Q: How does a nanobody grip a surface where hydrophobic side chains lie among charged ones, and strand backbone runs beside helices and loops? Any polar group it covers gives up water and needs a new partner. The target here is a RapZ C-terminal domain-containing protein from Streptomyces, possibly just one domain of it.

The target sequence is: MLHPLSTVVITSYGAAHHDVPQATRPVTVDASLLPQPDAMSRAGQQLGGRSPAARAYVTRSPAGRLVVDQALERIRQRLGPGGQVAVHVRSPHGHYRAPAVAEEIADQLRASGVQVQVIHRHLGRPDPPATH

The starting nanobody is: QVQLQESGGGLVQAGGSLRLSCAAAGRTSSIQLVGWFRQAPGKEREFVGTMTVSTGSTYYADSVKGRFIISRDNAKNTVYLQMNSLKPEDTAVYYCAALVLDVSPDEDTTYWGQGTQVTVSS

Backbone model:
Amino acid sequence: MLHPLSTVVITSYGAAHHDVPQATRPVTVDASLLPQPDAMSRAGQQLGGRSPAARAYVTRSPAGRLVVDQALERIRQRLGPGGQVAVHVRSPHGHYRAPAVAEEIADQLRASGVQVQVIHRHLGRPDPPATH
Amino acid sequence: QVQLQESGGGLVQAGGSLRLSCAAAGRTSSIQLVGWFRQAPGKEREFVGTMTVSTGSTYYADSVKGRFIISRDNAKNTVYLQMNSLKPEDTAVYYCAALVLDVSPDEDTTYWGQGTQVTVSS
């Protein structure tokens, strides 16, 4: 049962940036086990996981569908009157897998009438240097 | 919580075969997805392949497709990576990973093993 006053805020991020979104009791979604899209055109690189091809590659895989479906179930269990539900989607770098999963979750929630904001914290941000 | 332990790594000549095991303990009935990853010296950890638990559907990186096979014990506590036609570029530490369905939305969903070394000599 959905409450029309709840808003979902989905933030994608890359663990390698050591810049984790802050919230009280977020729904945490890990995209790190999903297939990584290959290098793309310059336009596709700027969009990252928002590009239609990259999003389809990640989210239509059997693993991607599982992660998205289970994230939706966990989010819907948190929906209630007023306030916000925080969702944090993680991948190693925050360029492809996490943004792709976040966009897919957002679109499915919107299709069911839920208000959703999406933030891609590290999309288009250069990765920090490897430390090992 | 879930604990994962890889075993079966070692030294093998190019063209050879090796089978890695990943033993799972703890809340193993909550595991929904298992995966294999590898990290060569000086490189980032890279995807090797995954299997969805409910259907057994697998997906592999192009670099290993046709050579590596993920399989699972019917008891559902051990996952294997059969590695055939090994090449020196397969040399890496191999990690297994699992995705679990948490009872709490704020708990971690991904667990990793400690890794097992595979060295392929030419």
């Amino acid at each position: 049962m959905l409450h029309p006053l709840s808003t979902v805020v989905i933030t994608s991020y890359g663990a390698a940036h050591h810049d984790v979104p802050q919230a009280t009791r977020p729904v945490t979604v890990d995209a790190s086990l999903l297939p990584q899209p290959d290098a793309m055109s310059r336009a596709g690189q700027q969009l990252g996981g928002r590009s239609p091809a990259a999003r389809a590659y990640v989210t239509r895989s059997p693993a991607g569908r599982l992660v998205v479906d289970q994230a939706l179930e966990r989010i819907r269990q948190r929906l209630g009157p007023g306030g916000q539900v925080a969702v944090h989607v993680r991948s190693p770098h925050g360029h492809y897998r996490a943004p792709a999963v976040a966009e897919e979750i957002a679109d499915q929630l919107r299709a069911s009438g839920v208000q959703v904001q999406v933030i891609h914290r590290h999309l288009g941000r250069p990765d920090p240097p490897a430390t090992h | 919580q879930v604990q994962l332990q890889e075993s079966g790594g070692g030294l093998v000549q190019a063209g050879g075969s090796l089978r890695l095991s990943c033993a799972a303990a703890g809340r193993t009935s909550s595991i929904q997805l298992v995966g294999w990853f590898r990290q060569a010296p000086g490189k980032e950890r890279e995807f090797v392949g995954t299997m969805t638990v409910s259907t057994g559907s697998t997906y592999y990186a192009d670099s290993v497709k046709g050579r590596f096979i993920i399989s699972r014990d019917n008891a559902k506590n051990t996952v294997y990576l059969q590695m055939n036609s090994l090449k020196p570029e397969d040399t890496a530490v191999y990690y297994c990973a699992a995705l679990v369905l948490d009872v709490s939305p704020d708990e971690d969903t991904t667990y990793w093993g400690q890794g097992t070394q595979v060295t392929v000599s030419s």

A: It has to match both shape and polarity. All the structures and binding outcomes discussed here come from computation rather than measurement. Numbering is sequential along each chain and follows no antibody scheme.

In the starting model, binder L33, F37, A97, T110 and W112 gather around the target's own L33, a loop residue. Binder Y59 lies against target P35 and Y57, while CDR3 reaches the strand around target T28 and the helical residues Q70, R74 and R78.

Q: What happens with E107->R, in the binder's CDR3?

A: Predicted binding is improved, and this mutant becomes the current lead. The glutamate only grazes target R74, whereas the arginine hydrogen-bonds to it through its backbone. Binder L33 gains contact with target L66, and the backbones of binder D102 and V103 bond to target Q70 and Q77. Binder E44, L101 and T110 lose contacts with target H93, Q70 and L33, respectively. A backbone bond needs no particular side chain, so the benefit may come from the loop settling differently.

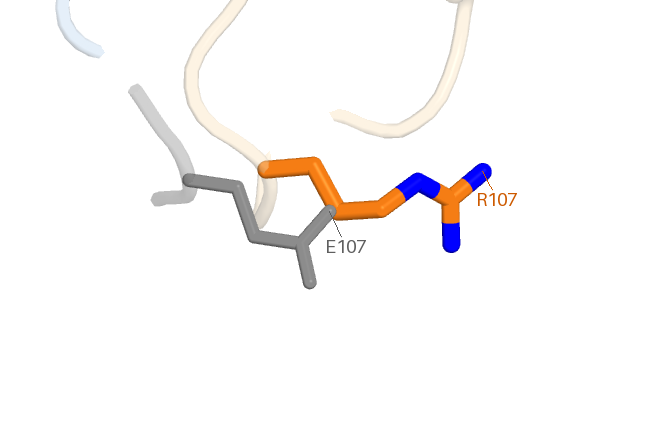
Close-up of E107->R, with the old side chain gray and the new one orange; target residues, blue in these close-ups, are too distant to appear here. Here and below, any dashes link polar atoms that lie close in one sampled model; only those that persist from model to model count as bonds in the text.

Q: And P105->Q, in the same loop?

A: The modelled interface improves, so the current lead now carries both substitutions. Proline rests against target R74 and R78, with a backbone hydrogen bond to R74, while glutamine has no lasting target contact. Elsewhere, binder Q32 gains a hydrogen bond to target Q70, and binder T52 and S57 meet target L66 and P62. Binder V100 and D102 lose backbone bonds to target Q70, and binder F37 leaves target S32. Proline restricts the backbone, so removing it plausibly lets the binder seat itself better.

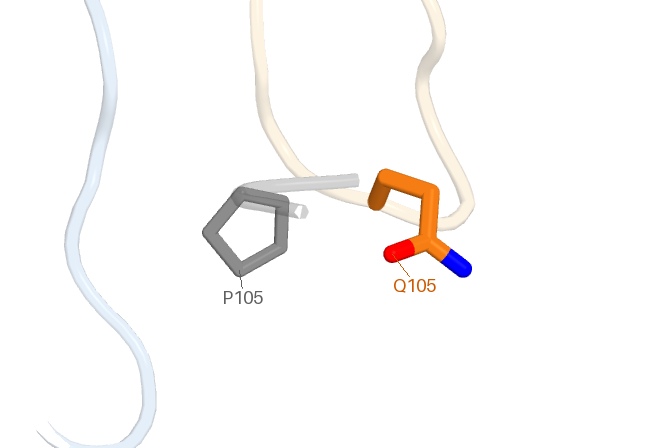
Close-up of P105->Q, with the old binder laid onto the new pose and no target residue near enough to draw.

Q: What does L99->I do in CDR3?

A: It is disfavored by the calculation, and leucine stays. Contact at this position shifts from target D30 to target L33. Binder D106 gains a salt bridge to target R25 but loses its backbone bond to target R74, and binder D108 stops leaning on target D30. Isoleucine branches close to the backbone, which may disturb the rest of the loop.

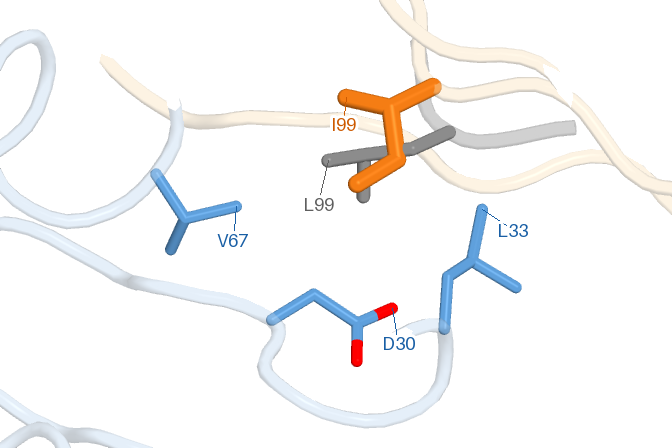
Close-up of L99->I with target D30, L33 and V67.

Q: How about L99->A?

A: Predicted binding is unchanged, and the substitution is not kept. Alanine gives up the contact with target D30 and only brushes target L33. Other contacts reshuffle: binder L101, for example, moves from target R74 to L66, and binder D102 gains a backbone bond to target R74. Leucine's bulk appears dispensable here.

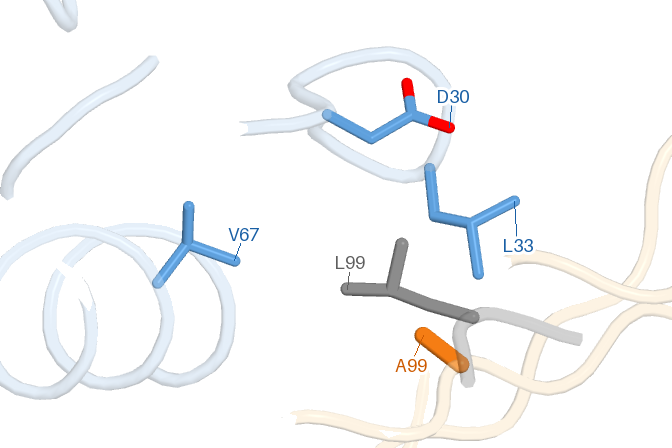
Close-up of L99->A with target D30, L33 and V67.

Q: In CDR2, what comes of Y59->N?

A: The mutant scores level with the current lead, which keeps tyrosine. The ring covers target P35, Y57 and P62, while the smaller asparagine reaches only P62. Binder T52 also loses target L66, and binder D106 its backbone bond to target R74. The contacts do not explain why these losses cost so little.

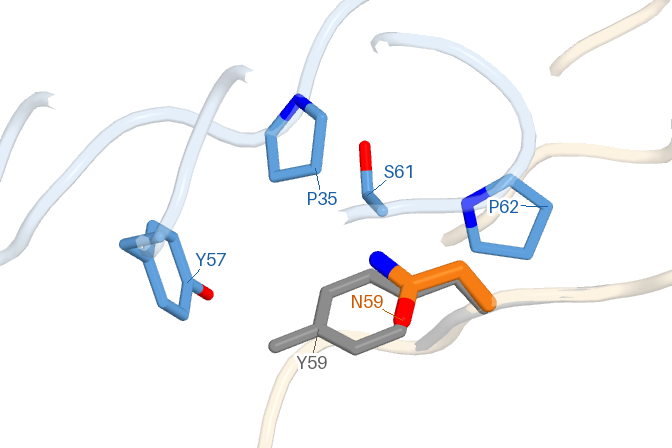
Close-up of Y59->N with target P35, Y57, S61 and P62.

Q: Back in CDR3, what about R107->Y?

A: The calculation has no clear preference, so arginine remains. In the current lead it lies against target T28, and tyrosine does the same, although binder D106 loses touch with target V27. This suggests that position 107 does not need a positive charge.

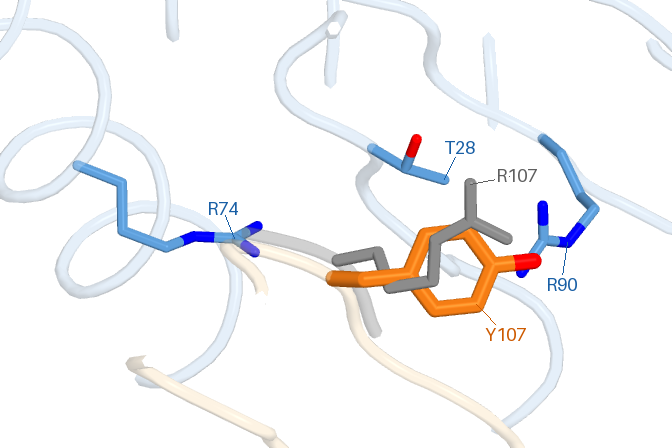
Close-up of R107->Y with target T28, R74 and R90.

Q: And R107->Q?

A: Predicted binding holds steady, and arginine is again retained. Glutamine keeps the contact with target T28 and adds hydrogen bonds to it and to the backbone of target P26. Binder D108 gains a backbone bond to target T28 too. Such bonds may only repay the cost of displacing water. With arginine, tyrosine and glutamine all comparable, the earlier gain probably owes more to removing glutamate than to adding arginine.

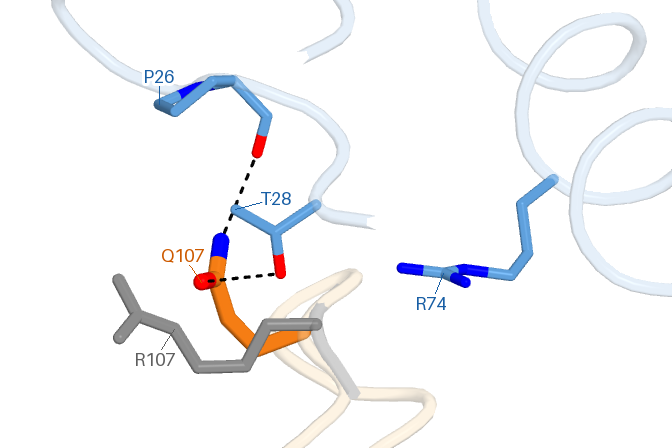
Close-up of R107->Q with target P26, T28 and R74.

Q: How does S57->V fare in CDR2?

A: It makes no appreciable difference to the prediction and is set aside. Serine and valine both sit against target P62. Valine offers more hydrocarbon to that ring, but binder T52 loses target P62 and L66, and binder Y59 loses target Y57, so the effects may cancel.

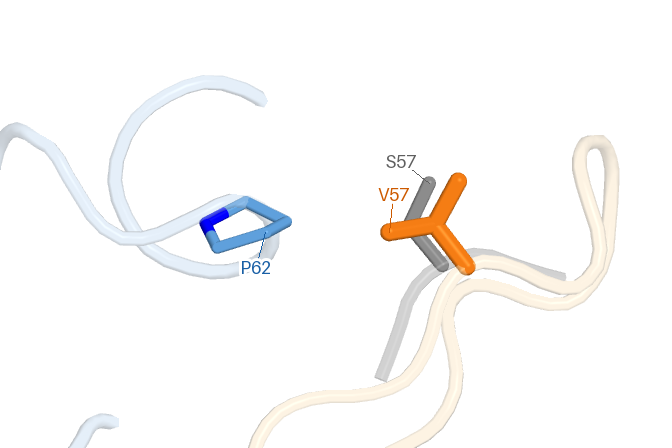
Close-up of S57->V with target P62.

Q: What follows from L101->R in CDR3?

A: The modelled interface is about as good as before, and leucine stays. Leucine lies along target R74, whereas arginine settles against target Q70. A positive charge near a target arginine might be costly, but this long, flexible side chain can presumably hold its charge away.

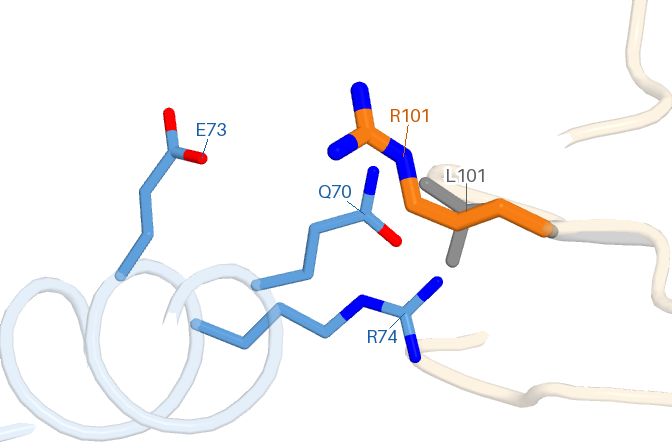
Close-up of L101->R with target Q70, E73 and R74.

Q: What about an aromatic ring in CDR3, with L99->F?

A: This mutant scores below the current lead and is dropped. Phenylalanine trades leucine's contact with target D30 for target L66 and V67. That looks like a good hydrophobic match, yet binder T52 loses target P62 and L66, and binder D106 loses target V27. The rigid ring may make room for itself at the expense of the surrounding fit.

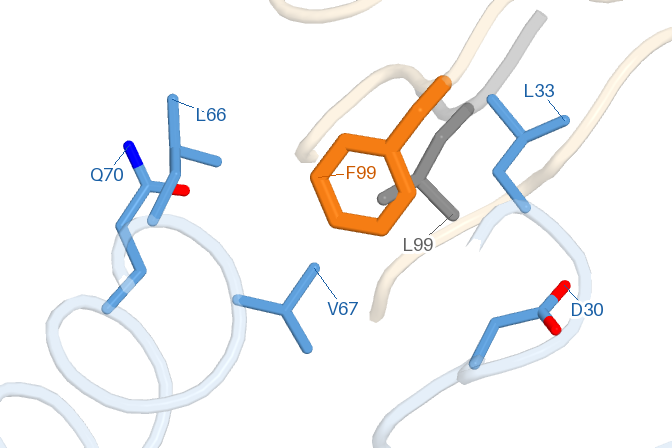
Close-up of L99->F with target D30, L33, L66, V67 and Q70.

Q: And L101->Q, in that same loop?

A: Predicted binding is unchanged, as is the current lead. Glutamine touches and hydrogen-bonds to target Q70 in place of leucine's contact with target R74, while binder D106 loses its backbone bond to that arginine. Position 101 seems to accept hydrophobic, positive and neutral polar side chains alike.

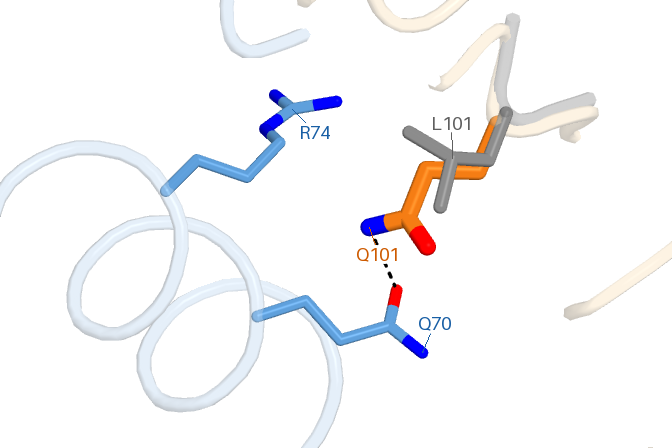
Close-up of L101->Q with target Q70 and R74.

Q: What does Q105->L do, further along CDR3?

A: The calculation rates the two about equally, and glutamine is kept. It has no persistent partner on the target, and leucine only skims target P26. That fits the idea that the earlier benefit at this position comes from losing proline.

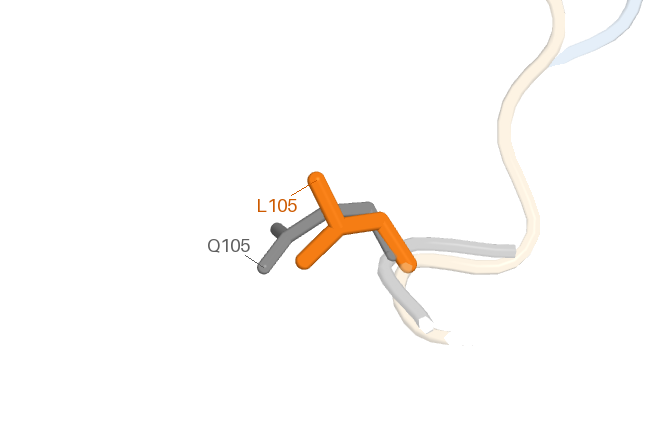
Close-up of Q105->L, with no target residue near enough to draw.

Q: How does D108->L turn out, also in CDR3?

A: It is favored by the calculation and joins the current lead. Aspartate pairs its backbone with that of target T28, touches target V29 and D30, bonds to the D30 backbone and forms a salt bridge with target R74. Leucine gives up the salt bridge but pairs backbone to backbone with both T28 and D30, and rests against target V29 and Q70. Binder D106 exchanges its backbone bond to target R74 for packing against it, and binder T52 loses target L66.

A likely reading is that leucine suits the hydrophobic target V29, removes a negative charge beside target D30 and allows fuller strand pairing. This mutant cannot separate those effects.

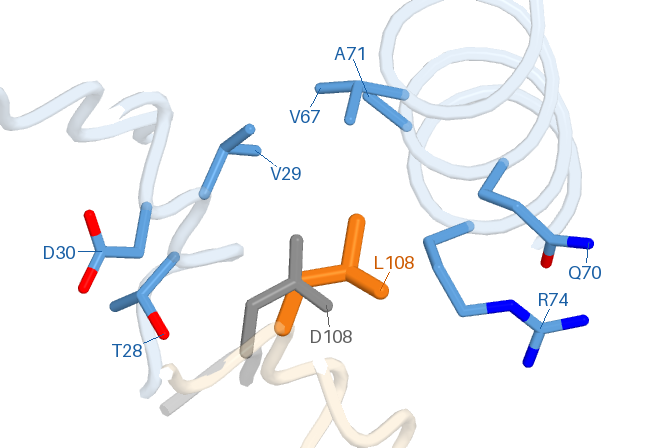
Close-up of D108->L with target T28, V29, D30, V67, Q70, A71 and R74.

Q: With binder L108 in place, what does L99->I do?

A: Predicted binding is reduced, so position 99 remains leucine. Here leucine lightly touches target D30, L33 and V67, while isoleucine presses on target L33. Binder L108 gains target A71, and binder T52 swaps target P62 for L66. These contacts offer no clear cause, but a penalty in both backgrounds suggests that branching near the backbone fits poorly.

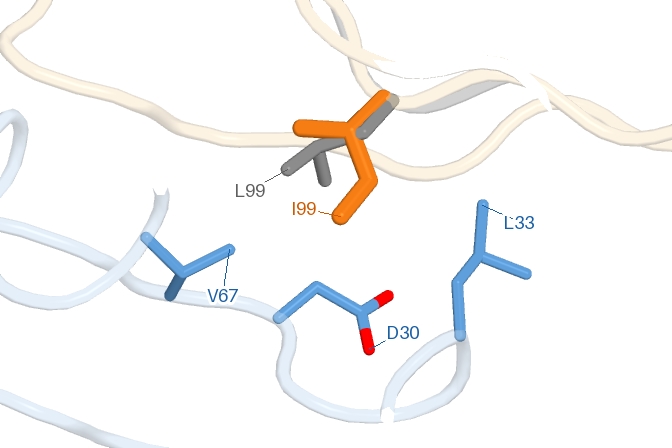
Close-up of L99->I in the L108 background, with target D30, L33 and V67.

Q: In CDR1, what about Q32->L?

A: The mutant scores on a par with the current lead and is not adopted. A hydrogen bond to target Q70 gives way to packing against the same residue, and binder D62 comes near the like charge of target D38. The hydrogen bond appears replaceable.

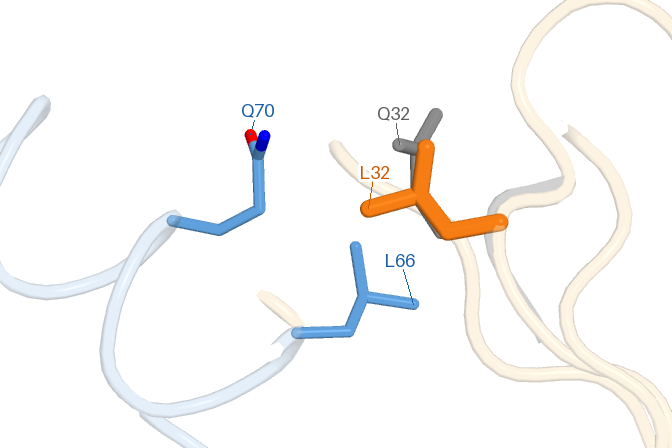
Close-up of Q32->L with target L66 and Q70.

Q: And S57->V in CDR2, on this background?

A: The modelled interface neither improves nor deteriorates, and serine stays. Either side chain meets target P62, and with valine, binder T52 again loses its contact there. Extra hydrophobic surface at this position seems to bring no net benefit.

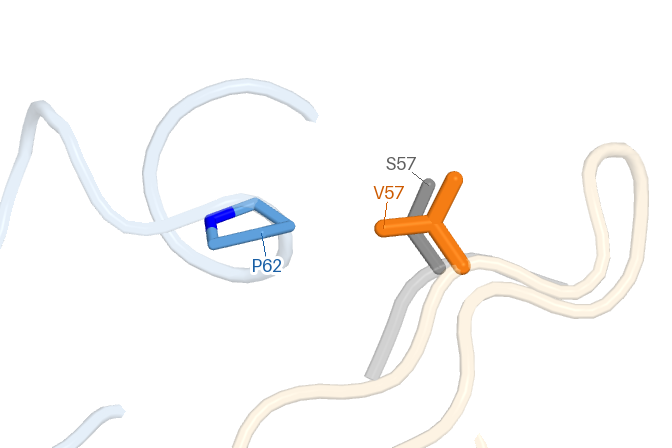
Close-up of S57->V in the L108 background, with target P62.

Q: Which design comes out best overall?

A: The one carrying E107->R, P105->Q and D108->L. Its predicted binding is far better than that of the starting nanobody, and its interface is modelled with confidence.

Its sequence is: QVQLQESGGGLVQAGGSLRLSCAAAGRTSSIQLVGWFRQAPGKEREFVGTMTVSTGSTYYADSVKGRFIISRDNAKNTVYLQMNSLKPEDTAVYYCAALVLDVSQDRLTTYWGQGTQVTVSS

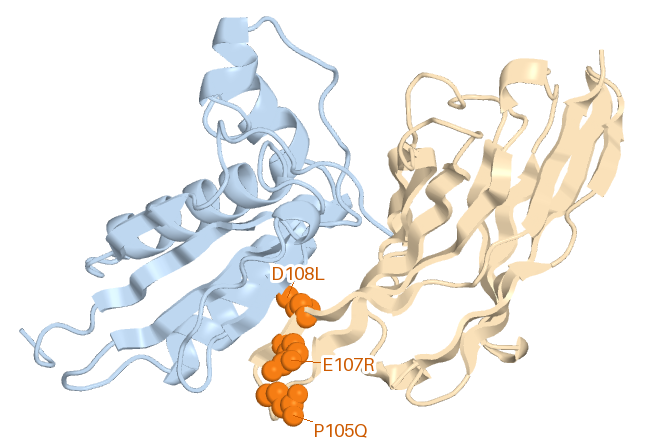
The whole final complex, with the target pale blue, the binder pale orange and the side chains that differ from the start as orange spheres.

Q: So what does this target want from a binder?

A: The predictions favor a CDR3 that pairs with the target's strand, through the backbone of binder D106 at target T28 and that of binder L108 at target T28 and D30. Leucine is preferred to aspartate at 108. The acidic binder D106 forms salt bridges with target R74 and R78, and binder T110 hydrogen-bonds to target D30 and S32.

Alongside, the hydrophobic binder residues L33, F37, A97 and W112 surround target L33, binder F47 covers target L34 and P35, and CDR2 rests on target P62. The roles of that hydrophobic cluster and of binder D106 and T110 rest on modelled contacts alone, since no substitution tests them.

The calculation tolerates the alternatives tried at binder positions 32, 57, 59 and 101. It accepts glutamine or leucine at 105, arginine, tyrosine or glutamine at 107, and leucine or alanine at 99. It favors avoiding proline at 105, glutamate at 107, and isoleucine or phenylalanine at 99, even where those side chains find target contacts of their own.